Scientist: The target is a group-specific protein from Bacillaceae, or possibly one domain of it. Its site combines helices, strands and loops, and the binder has two helices joined by a loop.

The target sequence: MKLKHFLAIFITLIGLTYFTSQEASANTLDTIDTSADIIDTSDKFFSKIKIFDANGEQIPYTTEELQQMFTFIPYDSTAKKDLNLITPFASTYNSKAFSFKSYTWLNGGNGFYNPTNITITPAGSKAFTFSIHNKDHGSEVFRLDVPEGLVGGFHYGLGHYARGYDYSFKFENFFSGTVYMTNVAVTY

The starting binder: SSKEKEELKEILEEMFEEVEEMLEELVEEIMKKGGDDGDVSEEDQEILQMLQAMFQEVYLLLQAL

Colleague: Every complex we discuss is a model, so structures and binding outcomes alike are predicted, not measured.

Scientist: The first step mutates the binder's second helix: glutamine 52 to methionine and glutamate 57 to arginine. What happens?

Colleague: The pair is predicted to be beneficial and becomes the running best. Met52 keeps the contact with target Tyr75 and adds Thr182, which may suit a flexible, nonpolar chain. Position 57, previously free, grazes target Ile32, and the binder's loop gains contacts too. Neither mutation can take sole credit.

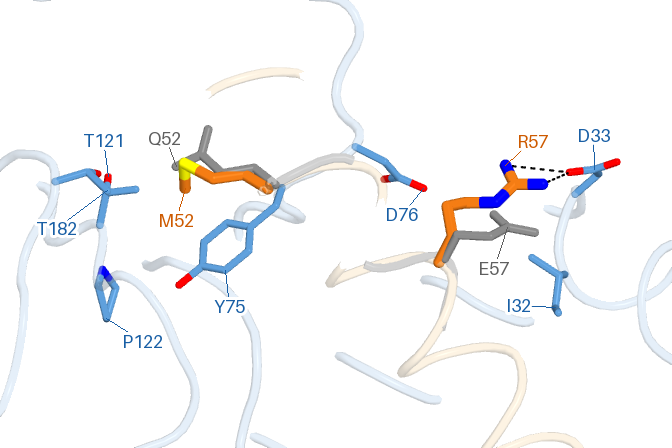
Glutamine 52 to methionine and glutamate 57 to arginine near target Ile32, Tyr75 and Thr182, with old side chains gray, new ones orange and target residues blue. Only one of the repeated predictions is pictured each time, with dashes for its possible hydrogen bonds; the text goes by what most predictions agree on, which may be fewer bonds.

Scientist: What about valine 19 to isoleucine, glutamate 20 to lysine and leucine 48 to phenylalanine?

Colleague: A large predicted loss, with no reliable placement of the binder. In the first helix, Val19 touched target Ile9 and Glu20 hydrogen-bonded to Ser125; in the second, Leu48 met target Thr182. Lysine cannot accept hydrogen bonds as glutamate does, which is one possible cause.

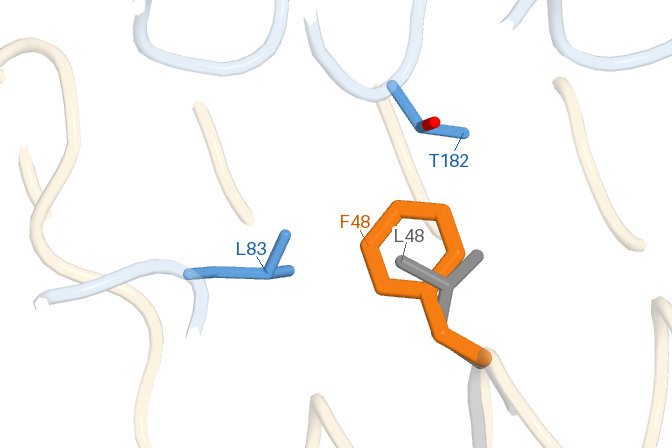
Leucine 48 to phenylalanine, overlaid on the earlier pose, near target Leu83 and Thr182.

Scientist: And phenylalanine 16 to tryptophan, glutamate 18 to serine and glutamate 24 to lysine, all in the first helix?

Colleague: They are expected to reduce affinity. Positions 16 and 18 keep their partners, but Lys24 forfeits the salt bridge with target Lys126. Putting like charges near each other may contribute.

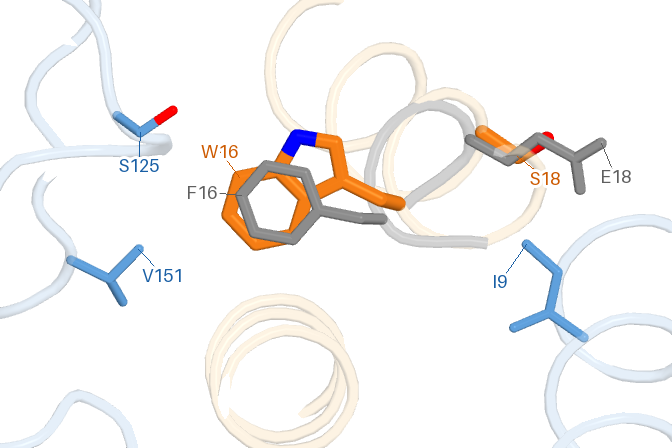
Phenylalanine 16 to tryptophan and glutamate 18 to serine, with target Ile9, Ser125 and Val151.

Scientist: In that same helix, phenylalanine 16 to leucine and glutamate 28 to tyrosine?

Colleague: The modelled interface deteriorates sharply, leaving no trustworthy pose. Phe16 lay against target Ser125 and Val151, and Glu28 hydrogen-bonded to target Tyr180. Leucine may underfill the first spot, or tyrosine crowd the second.

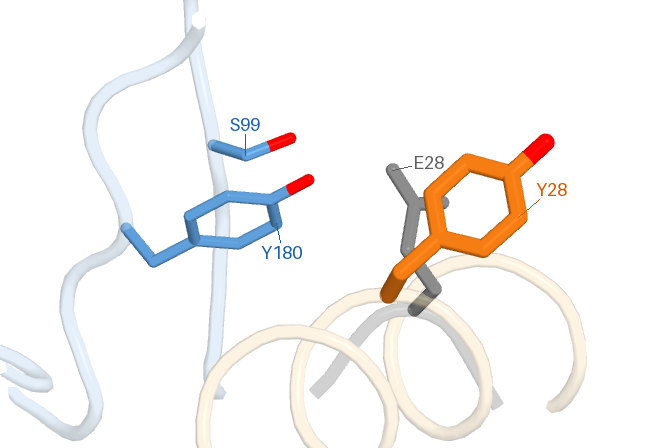
Glutamate 28 to tyrosine beside target Ser99 and Tyr180.

Scientist: How do leucine 8 to isoleucine and methionine 31 to isoleucine fare, toward opposite ends of that helix?

Colleague: They are predicted to strengthen binding, and both are kept. Position 8 trades target Leu16 and Thr20 for Phe19. Ile31 covers target Ala97, Phe98 and Ser99 as methionine did, perhaps with less flexibility to lose. The binder loop's recent contacts disappear, though, so the contacts don't clearly explain the gain.

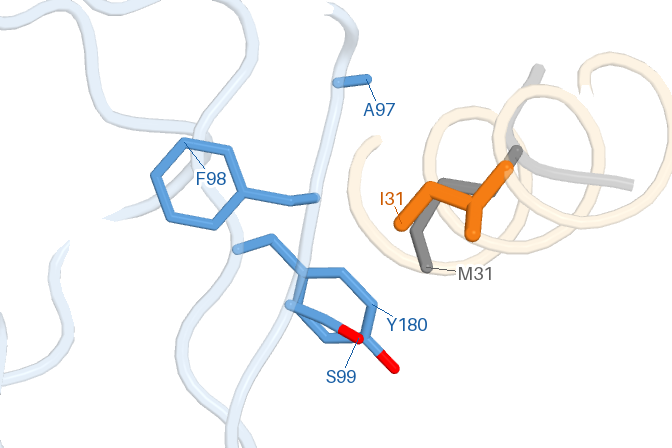
Methionine 31 to isoleucine with target Ala97, Phe98, Ser99 and Tyr180.

Scientist: In the second helix, what of tyrosine 59 to tryptophan, leucine 60 to asparagine and glutamine 63 to asparagine?

Colleague: The modelled interface improves, giving a new running best. Trp59 retains target Thr41 and Val151, adds Lys44, Phe45 and Leu150, and hydrogen-bonds to the Gly149 backbone. Its larger ring, with an NH donor, plausibly fits this pocket. Where Leu60 only brushed target Thr41, Asn60 takes over the hydrogen bond from Gln63, while Asn63 rests against target Lys44. The gain belongs to the trio.

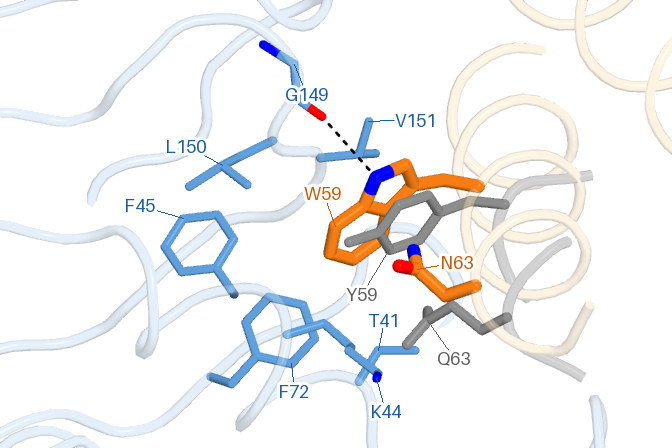
Tyrosine 59 to tryptophan and glutamine 63 to asparagine among target Thr41, Lys44, Phe45 and Gly149.

Scientist: Next is glutamate 24 to phenylalanine, with aspartate 36 to leucine and serine 41 to proline in the loop.

Colleague: That step is predicted to be neutral, so the running best stands. Phe24 still touches target Tyr180 but has no salt bridge to Lys126. Position 36 loses a backbone hydrogen bond to target Lys96, and position 41 stays uninvolved. Those polar links seem dispensable here.

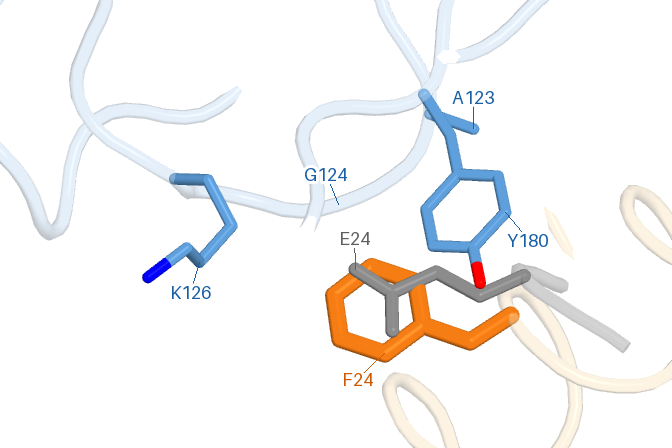
Glutamate 24 to phenylalanine near target Lys126 and Tyr180.

Scientist: Suppose glutamate 24 to phenylalanine comes with isoleucine 47 to glutamate and tryptophan 59 to tyrosine?

Colleague: Expected affinity is about the same, and nothing is kept. Phe24 lies against target Lys126 and Tyr180, while position 47, in the second helix, has no lasting contact either way. Tyr59 gives up target Lys44 and Phe45 but preserves the bond to Gly149.

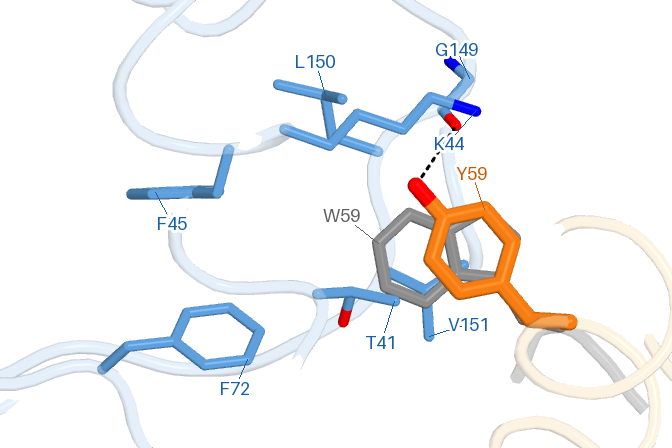
Tryptophan 59 to tyrosine with target Lys44, Phe45 and Gly149.

Scientist: And just glutamate 24 to phenylalanine with tryptophan 59 to tyrosine?

Colleague: Again the prediction is neutral. Tyr59 holds target Thr41, Val151 and the Gly149 backbone, and Phe24 meets target Gly124 and Tyr180. Either aromatic seems adequate at 59, which cautions against crediting tryptophan alone for the earlier gain.

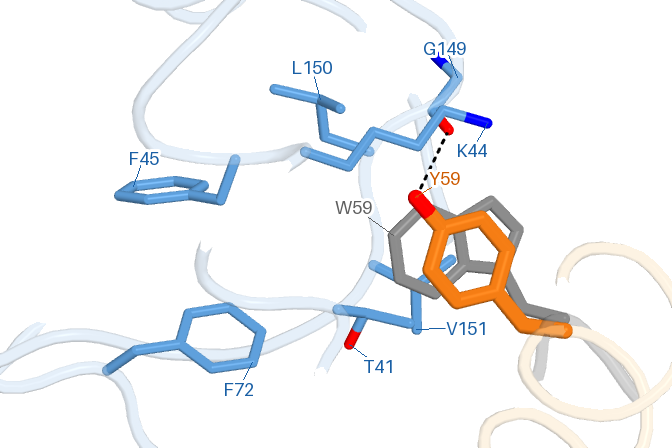
Tryptophan 59 to tyrosine beside target Thr41, Gly149 and Val151.

Scientist: What does glutamate 24 to phenylalanine do alongside phenylalanine 55 to leucine?

Colleague: Predicted binding hardly changes. Position 24 again keeps its packing without the salt bridge. Leu55, midway along the second helix, loses target Tyr75 and Ser125 but retains Gly124 and Val151, so a smaller hydrophobic chain may suffice.

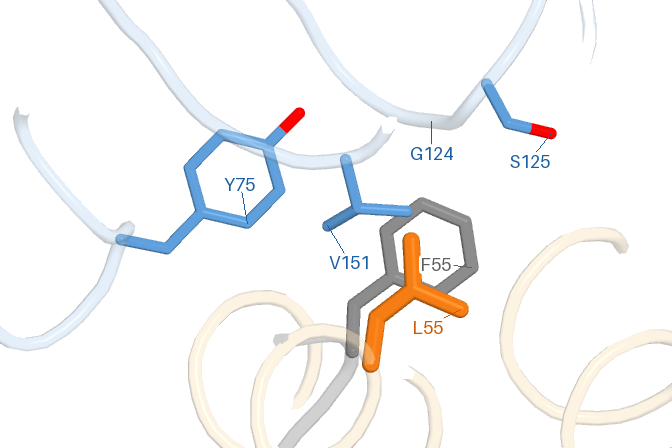
Phenylalanine 55 to leucine among target Tyr75, Gly124, Ser125 and Val151.

Scientist: And glutamate 24 to phenylalanine with glycine 35 to valine, in the loop?

Colleague: This is predicted to weaken binding greatly. Position 35 loses its faint contact with target Lys96, the binder shifts, and its Phe16 leaves target Ser125 and Val151. Since Phe24 is tolerated in other combinations, suspicion falls on valine: the loop may need a backbone shape that glycine adopts more easily.

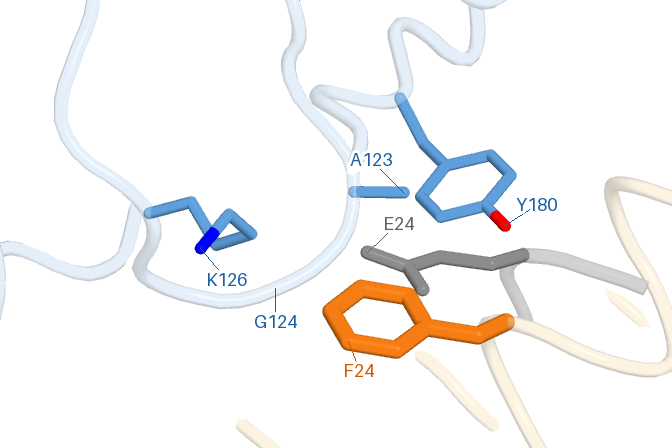
Glutamate 24 to phenylalanine with target Gly124, Lys126 and Tyr180.

Scientist: What if phenylalanine 55 to leucine and tryptophan 59 to tyrosine come together?

Colleague: There is no clear predicted gain or loss. Both smaller side chains reach fewer partners, and Tyr59 lacks the bond to target Gly149 here. Both still touch target Val151, which may be enough. The running best keeps Phe55 and Trp59.

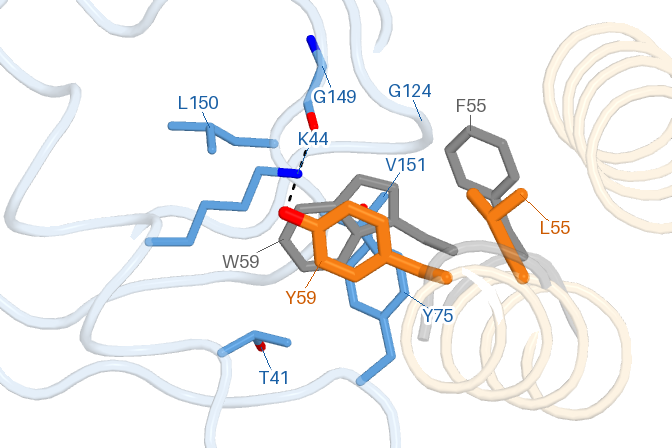
Phenylalanine 55 to leucine and tryptophan 59 to tyrosine near target Tyr75, Gly149 and Val151.

Scientist: Also in the second helix, arginine 57 to glutamate and alanine 64 to aspartate?

Colleague: The modelled interface holds about level, and neither is adopted. Arg57 skimmed target Asp76; Glu57 sits near that like charge but gains packing on target Ile14. Asp64 loses alanine's contact with target Ile39. Both positions appear tolerant.

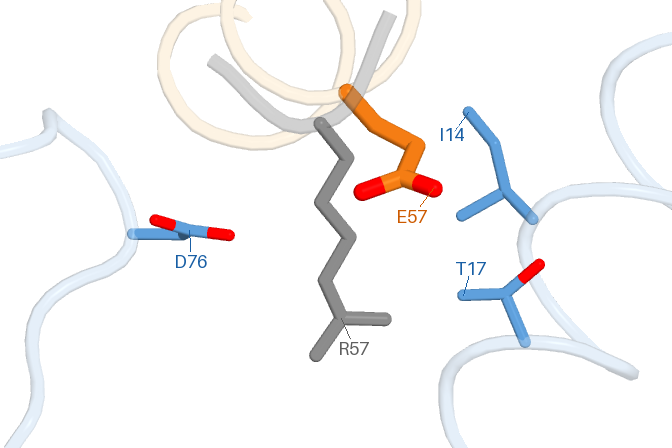
Arginine 57 to glutamate with target Ile14, Thr17 and Asp76.

Scientist: Back in the first helix, glutamate 14 to serine, glutamate 20 to proline and isoleucine 31 to methionine?

Colleague: They are predicted to be strongly deleterious, with no dependable binding arrangement. Glu14 had no stable target contact, and Met31 served in earlier designs, so proline is the likeliest cause. It removes the carboxylate that bonded to target Ser125 and tends to disrupt helices.

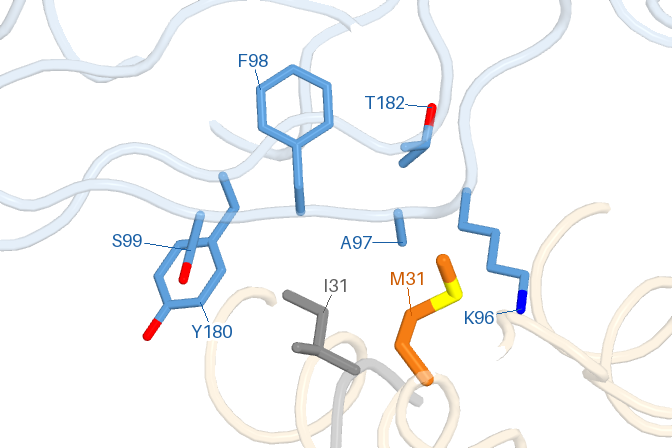
Isoleucine 31 to methionine, overlaid on the earlier pose, near target Ala97, Phe98 and Ser99.

Scientist: How about glutamate 18 to leucine, glutamate 20 to tryptophan and, in the loop, glycine 38 to serine?

Colleague: Expected affinity falls steeply. Trp20 still covers target Gly124 and Ser125 but makes neither of glutamate's hydrogen bonds, suggesting that bulk cannot replace them. However, position 18 also leaves target Ile9, and position 38 loses its slight touch on target Lys96, so the blame may be shared.

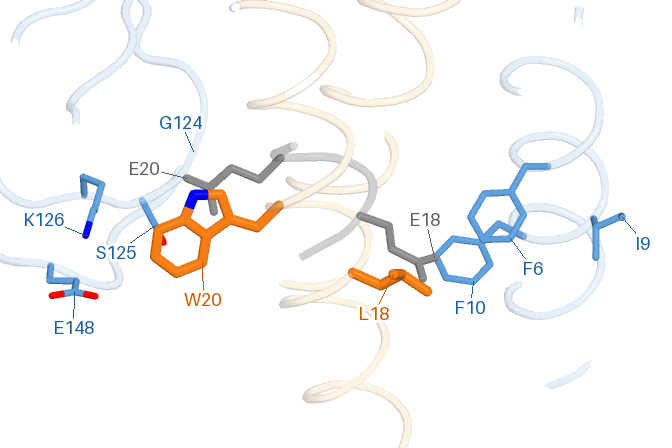
Glutamate 20 to tryptophan and glutamate 18 to leucine, with target Ile9, Phe10, Gly124 and Ser125.

Scientist: And valine 27 to arginine with leucine 48 to asparagine, one in each helix?

Colleague: A predicted loss. Arg27 keeps target Tyr180 and adds Ala123, while Asn48 drops a marginal contact with target Thr182. The binder moves, separating its Trp59 from target Thr41. Polar replacements for these nonpolar residues may disturb how the helices sit.

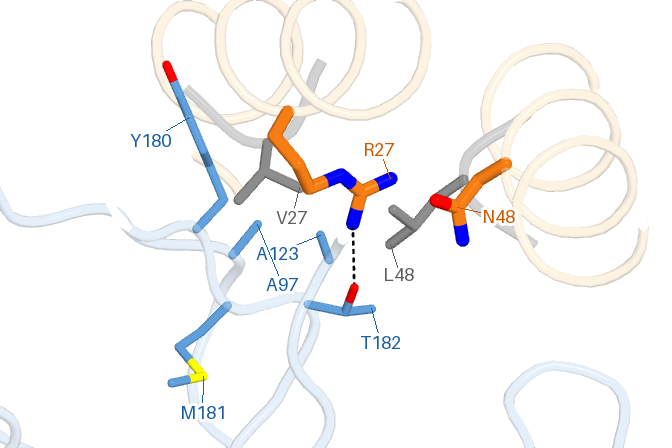
Valine 27 to arginine and leucine 48 to asparagine near target Ala123, Tyr180 and Thr182.

Scientist: What follows from isoleucine 31 to tyrosine and methionine 52 to aspartate?

Colleague: Binding is predicted to weaken severely, and no convincing pose emerges. Ile31 fitted against target Ala97, Phe98, Ser99 and Tyr180, where tyrosine may be too bulky. Met52 spanned target Tyr75 and Thr182, where a short, charged aspartate could be costly to bury.

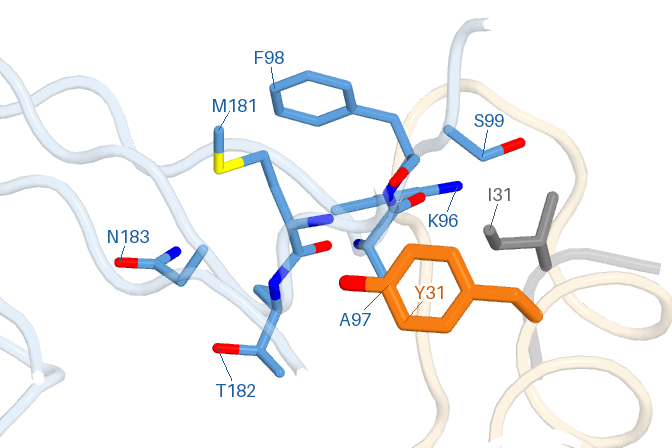
Isoleucine 31 to tyrosine, overlaid on the earlier pose, beside target Ala97, Phe98 and Ser99.

Scientist: Which design comes out best overall?

Colleague: The one from the sixth step, carrying Ile8, Ile31, Met52, Arg57, Trp59, Asn60 and Asn63. It shows a large predicted gain over the start, and its interface is modelled with confidence.

Its sequence: SSKEKEEIKEILEEMFEEVEEMLEELVEEIIKKGGDDGDVSEEDQEILQMLMAMFQRVWNLLNAL

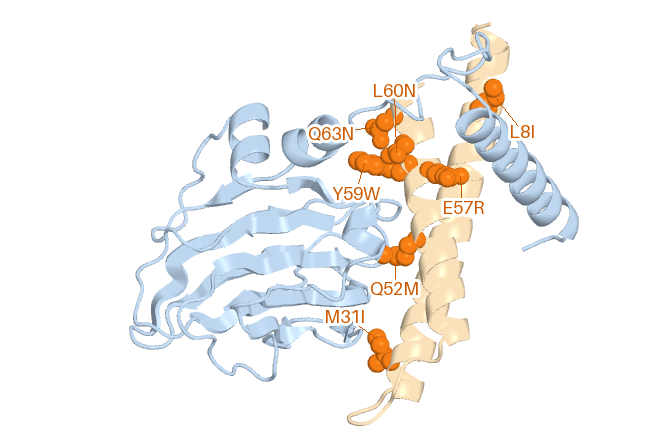
The final complex, with the target pale blue, the binder pale orange and side chains that differ from the start as orange spheres.

Scientist: So what does this target want from a binder?

Colleague: On the first helix, the predictions favor a hydrogen-bond acceptor, Glu20, facing target Ser125, with aromatic Phe16 against target Val151. Around target Tyr180, they favor hydrogen-bonding Glu28 and the compact, nonpolar Val27 and Ile31.

On the second helix, they favor nonpolar Met52 between target Tyr75 and Thr182, phenylalanine or leucine at 55, and tryptophan or tyrosine at 59, with asparagines nearby at target Thr41 and Lys44. Binder positions 47, 57 and 64 look permissive, and 24 accepts glutamate or phenylalanine.

They disfavor designs that replace Glu20 or the loop glycines at 35 and 38, put positive charge at 24 or 27, place tyrosine at 28 or 31, or put aspartate at 52. Every mutation comes with others, so each of these preferences remains an inference.